# Reshaping a minibinder for an eL8-family protein

Our target was a protein from Lactobacillaceae containing a ribosomal protein eL8/eL30/eS12/Gadd45 domain. The site was a largely helical surface, where hydrophobic side chains lay among lysines and arginines.

The target sequence, possibly a single domain of the protein: MTIQPAQEKKILGLLGLAQRARQLTTGEELVVAGLSKKQITLVFLASDTGVNTQKKIKDKANFNHIPVVEIFTTQQLTQAIGQPRKVIGVNDPGFAKGMVSLMR

The starting minibinder, 77 residues long: GKLSIHIAFEYDDPTVAYILFLPDGNEEPVEIKVKNVSRKTIKENLKEIVAQQPEETRKRIERLFEKYKDNIEINIH

The two are predicted to dock like this:
């Protein structure tokens, strides 16, 4: 999948907007819990995350039928939401749909 | 292409919103923070809200409206 730099900037812009609106669940532990509670509609998993965490998050998301986006590094995600995170859950389905549409 | 407009309200204050203007093209996105707004009326008041922005920001947004005028999508979150 090839995402152009302009589209990447827009997806990251939406992440920042969602963070300001408190529509993100951030951090591995909270995202795992949120997936179980059906509070998460899309997961961002940093491309440089360790393989054990990758498997844990992907298995949990897949079990709950939630897409996982792995195209951004920790640095990119951190800059977008203003705090260091490798795992980010998007709570609002409208935000999730908007982000996904930019990846096609 | 289209211009996708995303509106999100402050978690603790439903009268404060952030509006993100996302063109499909290579133009830079524009984001504004607006106060004294309402989820119920913000969509119909959008052009007035933009008209009240500082000149540089207003002109940037108006150029996007002109370029994408037949293909604008508004998303309220």
């Amino acid at each position: 999948m090839t995402i152009q730099p302009a589209q990447e900037k827009k997806i990251l812009g939406l992440l920042g907007l969602a963070q300001r609106a408190r529509q993100l669940t951030t951090g591995e532990e909270l995202v795992v819990a949120g997936l179980s509670k059906k509070q998460i509609t899309l997961v961002f998993l940093a491309s440089d995350t360790g393989v054990n965490t990758q498997k844990k998050i992907k298995d949990k998301a897949n079990f709950n039928h939630i897409p996982v986006v792995e195209i951004f590094t920790t640095q990119q995600l951190t800059q977008a939401i203003g705090q260091p995170r490798k795992v980010i859950g998007v709570n609002d389905p409208g935000f999730a749909k908007g982000m996904v549409s930019l990846m096609r | 292409g289209k211009l996708s407009i995303h509106i999100a309200f402050e978690y603790d204050d439903p009268t404060v919103a952030y509006i993100l203007f996302l063109p499909d093209g290579n133009e830079e996105p524009v984001e504004i923070k607006v106060k004294n707004v309402s989820r119920k009326t913000i969509k119909e008041n959008l052009k007035e809200i933009v008209a009240q922005q500082p000149e540089e920001t207003r002109k940037r947004i108006e150029r996007l409206f002109e370029k994408y005028k037949d293909n604008i999508e508004i998303n309220i979150h």

The binder began with its first two strands against target Leu14 and Leu17, and its loops reaching toward target Lys9, Lys10, Arg22 and Asp92. All structures and binding effects here were computed rather than measured. Each round mutated the best design so far, which we will call the parent.

## Round 1: Asp24Glu/Glu28Leu

We began with Asp24Glu/Glu28Leu, a predicted improvement on the parent. In the binder loop after strand 2, position 24 gave up a backbone hydrogen bond to target Lys10, and position 28 lost its salt bridge with target Lys9. Both replacements only grazed the target, but binder Glu27 gained a backbone hydrogen bond to that same Lys10. The loop may have settled more favorably, though neither mutation could be credited alone. Both were carried forward.

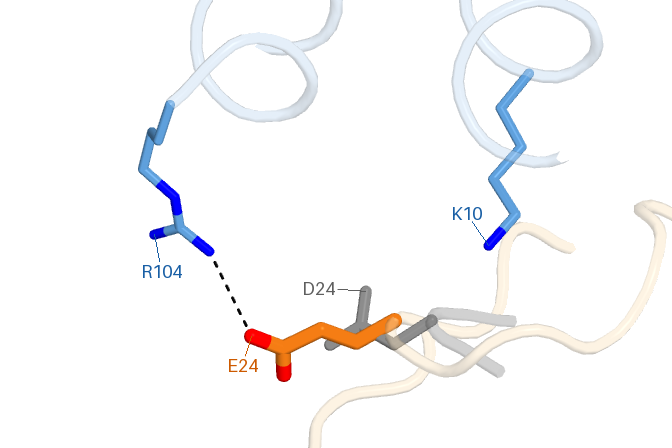
Asp24Glu near target Lys10 and Arg104, with the old side chain gray, the new one orange and target residues blue. These views use one predicted model apiece and draw its polar contacts as dashes; the text goes by what most predictions agree on, which may be fewer bonds.

## Round 2: Asp12Glu/Leu22Phe

The Asp12Glu/Leu22Phe variant's modelled binding fell far below the parent's. Binder Asp12 had formed a salt bridge from its loop to target Arg22, while Leu22, on strand 2, had rested against target Lys10 and Leu14. The variant could not be placed reliably on the target, so there were no new contacts to explain the loss. It was dropped.

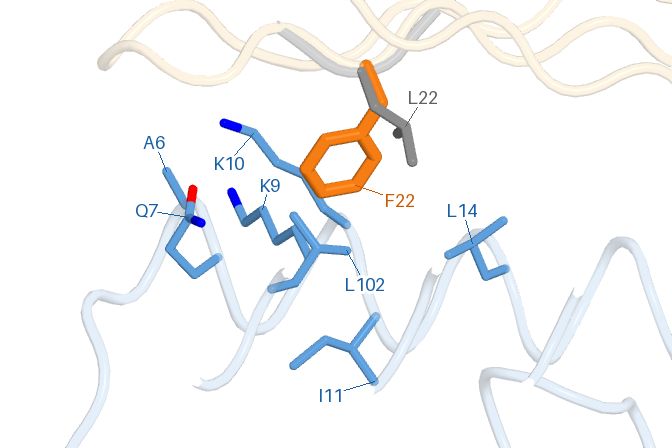
Leu22Phe laid onto the parent's pose, near target Lys10, Leu14 and Leu102.

## Round 3: His6Trp

His6Trp, compared with the parent, was predicted to enhance affinity. On binder strand 1, histidine had leaned against target Leu14. Tryptophan kept that contact and extended to target Gly94, Phe95 and Gly98. Glycines leave a helix surface open to a broad, flat ring, so the indole probably buried surface that histidine could not cover. Trp6 joined the parent.

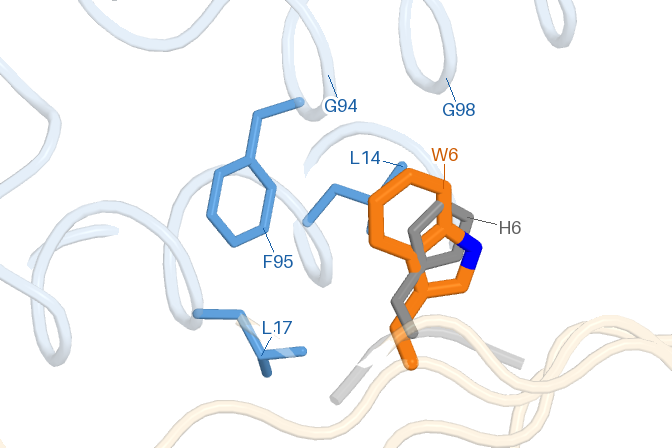
His6Trp beside target Leu14, Gly94, Phe95 and Gly98.

## Round 4: His77Arg

Next came His77Arg, with essentially no predicted change from the parent. At the binder's C terminus, a hydrogen bond to target Asp92 became a salt bridge, and contact with target Phe95 spread to Gly94. An exposed charge pair must compete with water, which may explain why it added so little. The parent kept histidine.

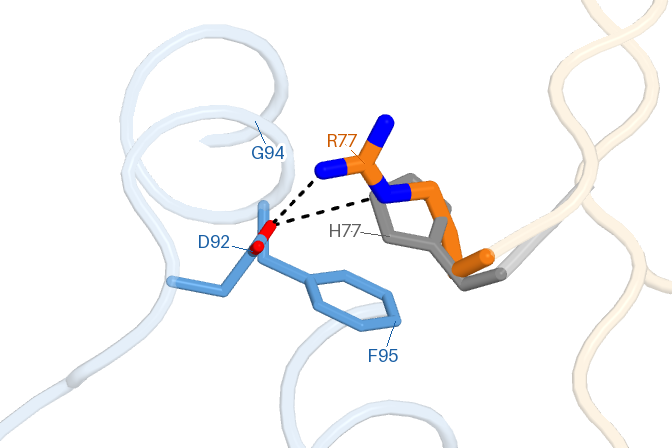
His77Arg beside target Asp92, Gly94 and Phe95.

## Round 5: Leu22Ile/Asn75His

The Leu22Ile/Asn75His variant's computed binding roughly paralleled the parent's. Isoleucine retained leucine's contacts with target Lys10 and Leu14 and also reached target Leu102. Binder position 75, on strand 4, made no lasting contact in either form. Another aliphatic side chain of the same size seemed acceptable at binder position 22, but the pair was not kept.

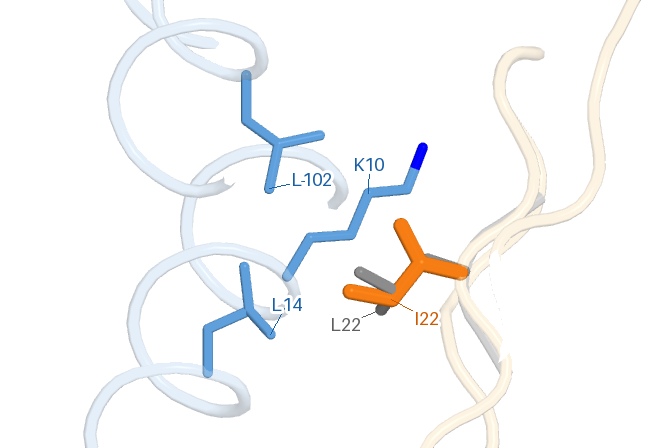
Leu22Ile among target Lys10, Leu14 and Leu102.

## Round 6: Tyr11Asp/Glu27Pro

Tyr11Asp/Glu27Pro was predicted to reduce affinity sharply and was discarded. Binder Asp11 gained a salt bridge with target Arg22, but lost the main-chain hydrogen bond that tyrosine had shared with target Arg20. In the other mutated loop, Pro27 lost the backbone hydrogen bond to target Lys10. The new charge pair apparently could not offset the disturbed backbone bonding, though either mutation might have been responsible.

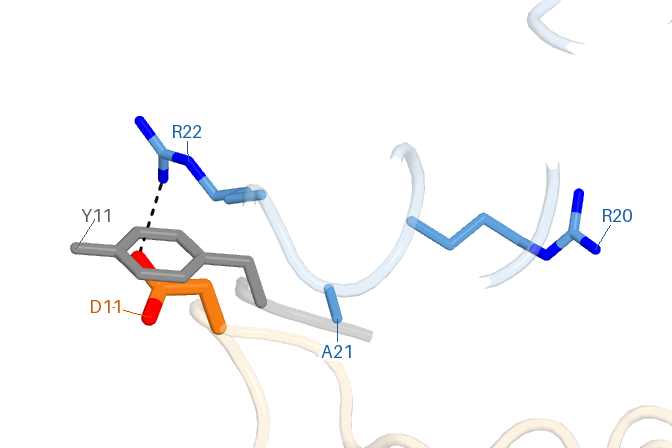
Tyr11Asp beside target Arg20, Ala21 and Arg22.

## Round 7: Phe65Met

For Phe65Met, the prediction was little change from the parent. This position on binder helix 2 had no sustained contact with the target before or after. Elsewhere, binder Leu28 slipped away from target Lys9 at no evident cost. The parent stayed as it was.

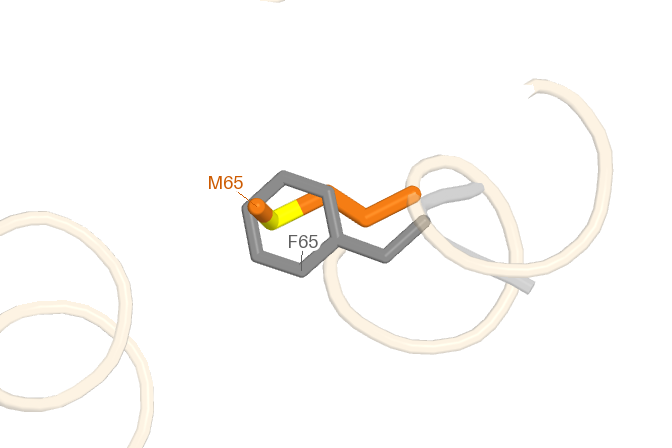
Phe65Met, with no target residue near enough to be drawn.

## Round 8: Leu22Tyr

In modelled binding, the Leu22Tyr variant greatly underperformed the parent. Tyrosine still touched target Lys10 but lost target Leu14. Other contacts went too, including binder Tyr11's backbone bond with target Arg20 and binder Leu20's contact with target Gly13. A bulky aromatic ring probably unseated strand 2, a reading that also fitted the phenylalanine in round 2. Leucine stayed.

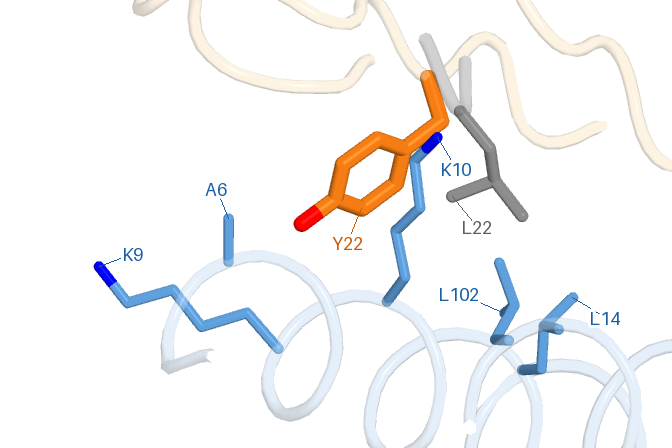
Leu22Tyr near target Lys10, Leu14 and Leu102.

## Round 9: Glu10Asp/His77Arg

Glu10Asp/His77Arg, compared with the parent, was expected to strengthen binding. Binder Arg77 again replaced a hydrogen bond to target Asp92 with a salt bridge and lay against target Gly94 and Phe95. Binder loop position 10 only brushed target Arg20 in either form, although its neighbor Tyr11 gained contact with target Ala21.

Since His77Arg alone had made little difference, the gain seemed to require Asp10, by itself or together with Arg77. Perhaps the shorter side chain let its loop sit closer. Both mutations were carried forward.

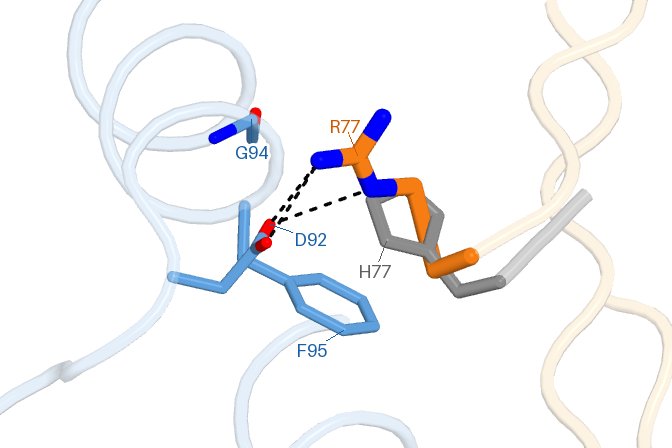
His77Arg with target Asp92, Gly94 and Phe95 around it.

## Round 10: Trp6Asp/Leu20Ala

Trp6Asp/Leu20Ala brought a large predicted regression from the parent. Binder Asp6 held on to target Leu14 but no longer covered Gly94, Phe95 and Gly98. On binder strand 2, Ala20 kept target Leu17 while losing Gly13 and Leu14. Salt bridges to target Arg20 and Asp92 also disappeared. Together, the mutations probably hollowed out the hydrophobic center of the interface, and neither was retained.

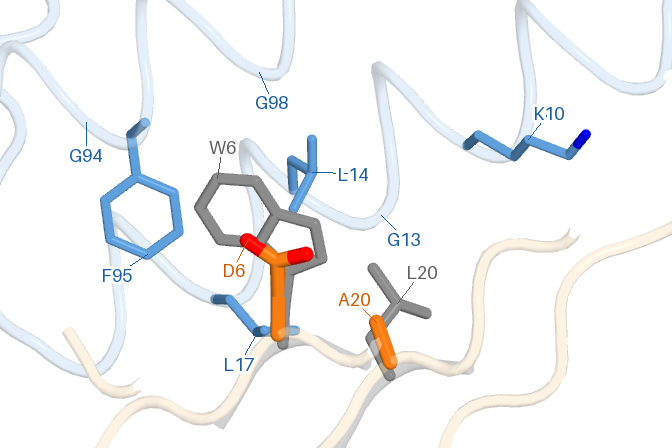
Trp6Asp/Leu20Ala facing target Gly13, Leu14, Leu17, Gly94, Phe95 and Gly98.

## Round 11: Tyr11Arg

The Tyr11Arg variant's predicted binding trailed the parent's by a wide margin. The binder loop's backbone bond moved from target Arg20 to Ala21, and new interactions formed around target Arg22. Meanwhile, binder Tyr18, Leu20 and Gly25 lost their respective contacts with target Leu17, Gly13 and Lys10. The rearranged loop may have pulled strand 2 out of position. The parent kept tyrosine.

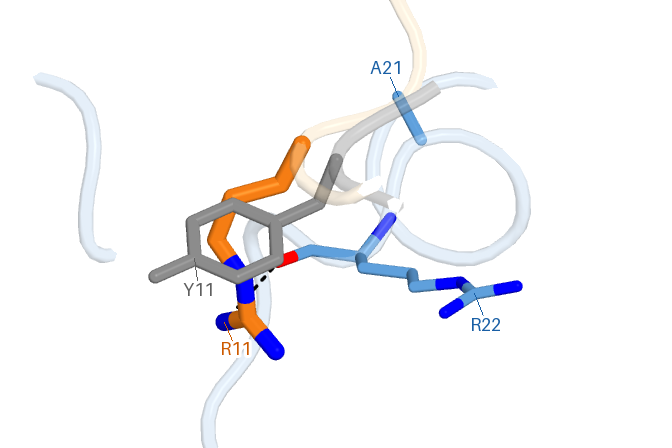
Tyr11Arg near target Ala21 and Arg22, with the old binder laid onto the new pose.

## Round 12: Leu22Val/Glu27Asp

Leu22Val/Glu27Asp was predicted to roughly preserve affinity. Binder Val22 stayed against target Lys10 and traded target Leu14 for Leu102, while binder Asp27 maintained the backbone hydrogen bond to that lysine. Losing the Leu14 contact was thus tolerable here, suggesting that tyrosine's trouble in round 8 had come more from its bulk. The pair was not adopted.

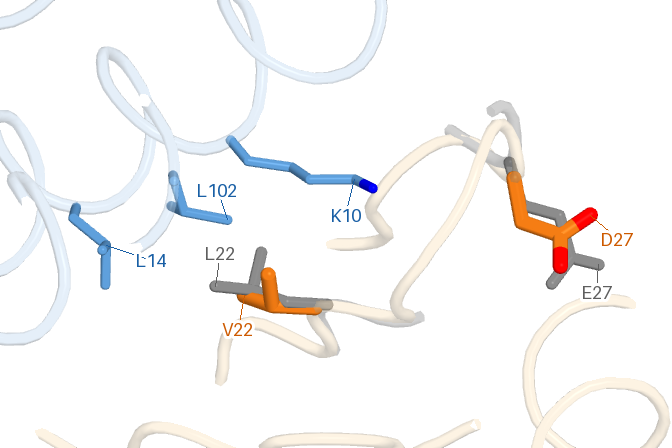
Leu22Val/Glu27Asp near target Lys10, Leu14 and Leu102.

## Round 13: Leu20Tyr/Ser38Asp

With Leu20Tyr/Ser38Asp, the computed result was a steep regression. Binder Tyr20 still met target Gly13 and Leu14 and hydrogen-bonded to the backbone of target Lys10, but it lost target Leu17. Binder Glu27's bond to that lysine also vanished. Since binder loop position 38 had no stable target contact in either form, an oversized ring at position 20 was the likelier cause, though it was not tested alone. Both mutations were dropped.

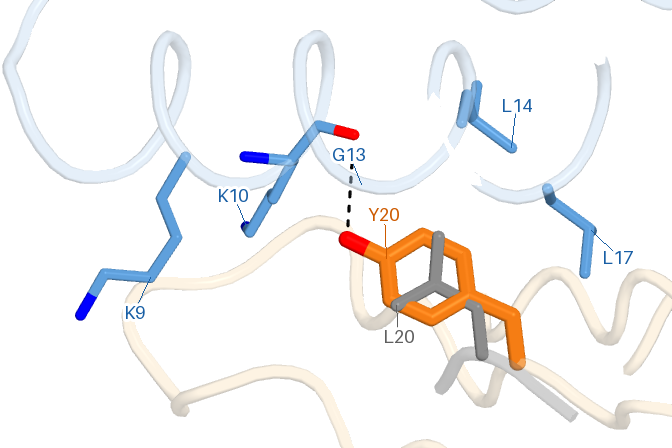
Leu20Tyr beside target Lys10, Gly13, Leu14 and Leu17.

## Round 14: Leu28Glu

The Leu28Glu variant's modelled binding was about level with the parent's. Restoring the original loop residue exchanged a nonpolar contact with target Ala6 for packing and a salt bridge with target Lys9. The two arrangements seemed interchangeable, which cast doubt on leucine as the source of the gain in round 1. Leu28 nevertheless remained.

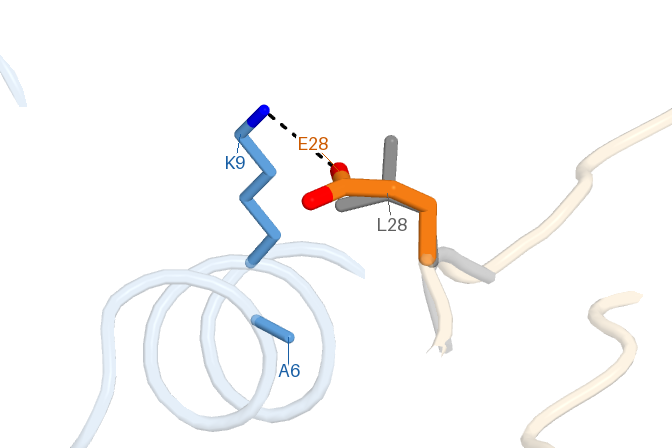
Leu28Glu beside target Ala6 and Lys9.

## Round 15: Ala8Leu

Ala8Leu, compared with the parent, was predicted to weaken binding greatly. On binder strand 1, alanine had sat against target Leu17, and leucine additionally reached target Ala18, Ala21, Gln23 and Phe95. Yet binder Tyr11 and Glu27 lost their backbone bonds to target Arg20 and Lys10, respectively. The larger side chain probably acted as a wedge, touching more locally while disturbing the wider fit. Alanine stayed.

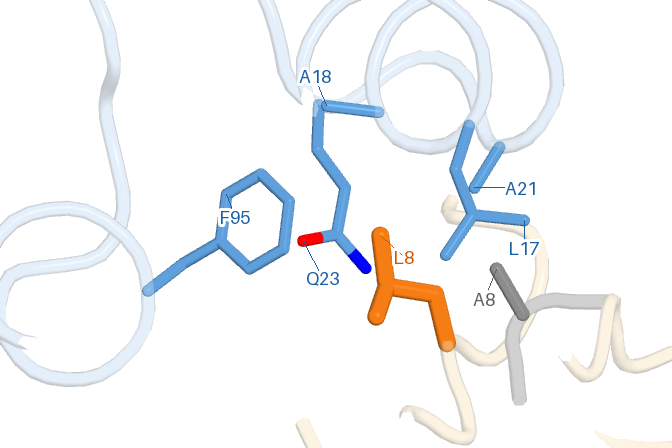
Ala8Leu among target Leu17, Ala18, Ala21, Gln23 and Phe95.

## Round 16: Leu20Val/Glu24Arg

Leu20Val/Glu24Arg was a major predicted step back from the parent. Binder Val20 reached target Leu17 but not Gly13 or Leu14, and binder Glu31 lost its salt bridge with target Arg20. In the binder loop, position 24 went from skimming target Lys10 to hydrogen-bonding with the backbone of target Ser101. The losses echoed round 10 and suggested that valine was too short, although the arginine may have contributed. Neither was kept.

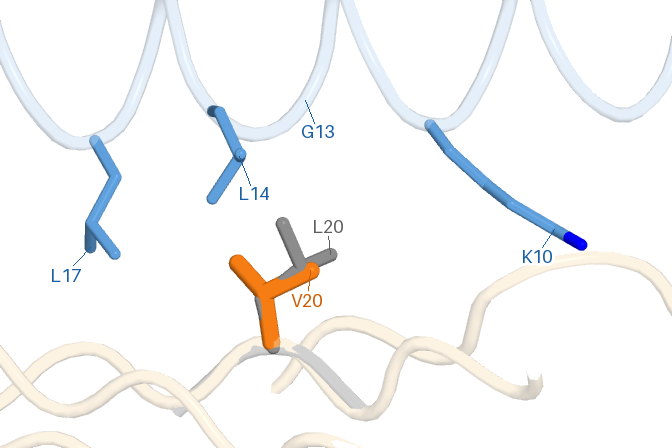
Leu20Val facing target Lys10, Gly13, Leu14 and Leu17.

## Round 17: Leu28Asn

The Leu28Asn variant's computed binding approximately matched the parent's. Leucine had rested on target Ala6, whereas asparagine made only glancing contact with target Ala6 and Lys9. With nonpolar, acidic and neutral polar residues faring alike, this binder position appeared to contribute little. The parent was unchanged.

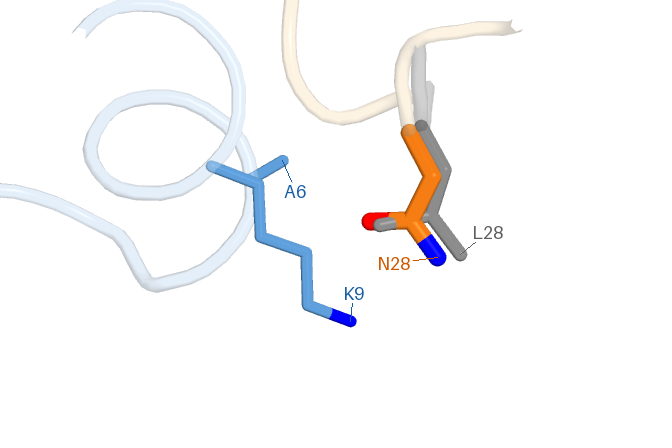
Leu28Asn near target Ala6 and Lys9.

## Round 18: Pro29Gln

Pro29Gln was expected to lower affinity far below the parent's. Glutamine preserved proline's packing against target Lys9 and Lys10 and added hydrogen bonding to their backbone. However, binder Tyr11, Leu20 and Glu27 lost their respective contacts with target Ala21, Leu17 and Lys10. Proline's rigid ring may have held the loop in a shape that supported the rest of the interface, and it was retained.

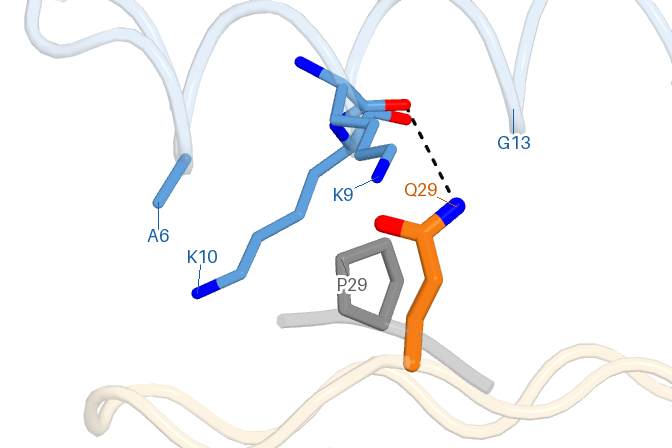
Pro29Gln beside target Ala6, Lys9, Lys10 and Gly13.

## The best design and what the predictions favored

The best design came from round 9 and carried His6Trp/Glu10Asp/Asp24Glu/Glu28Leu/His77Arg. Its predicted binding was far better than the starting design's, and its interface was modelled with confidence.

Its sequence: GKLSIWIAFDYDDPTVAYILFLPEGNELPVEIKVKNVSRKTIKENLKEIVAQQPEETRKRIERLFEKYKDNIEINIR

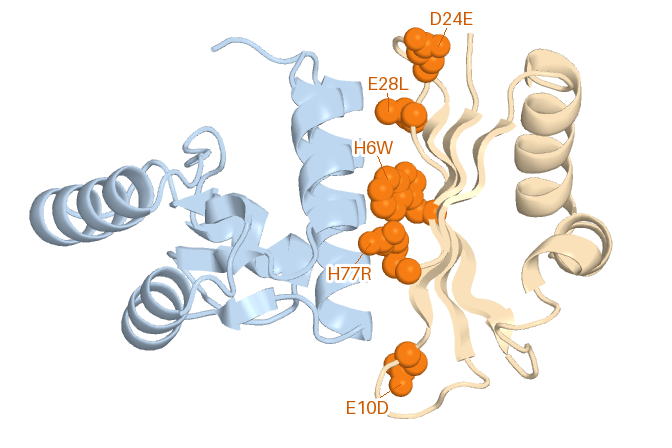
The final complex, with the target pale blue, the binder pale orange and side chains that differ from the start as orange spheres.

So what did this target want? The predictions favored a closely fitted hydrophobic face on the binder's first two strands. That meant tryptophan at position 6 to cover the target's Gly94, Phe95 and Gly98, a small alanine at 8, and leucine, isoleucine or valine at 22. Leucine appeared best at binder position 20, although its alternatives always came with a second mutation.

Around that center, the predictions favored binder Tyr11 and Pro29, with loop backbones hydrogen-bonded to target Arg20 and Lys10. Binder Asp12, Glu31 and Arg77 offered complementary charges to target Arg22, Arg20 and Asp92, while binder position 28 was permissive. The changes to avoid were aromatic rings at binder positions 20 and 22, extra bulk at 8, smaller residues at 6 and 20, and new polar contacts bought at the expense of the surrounding fit.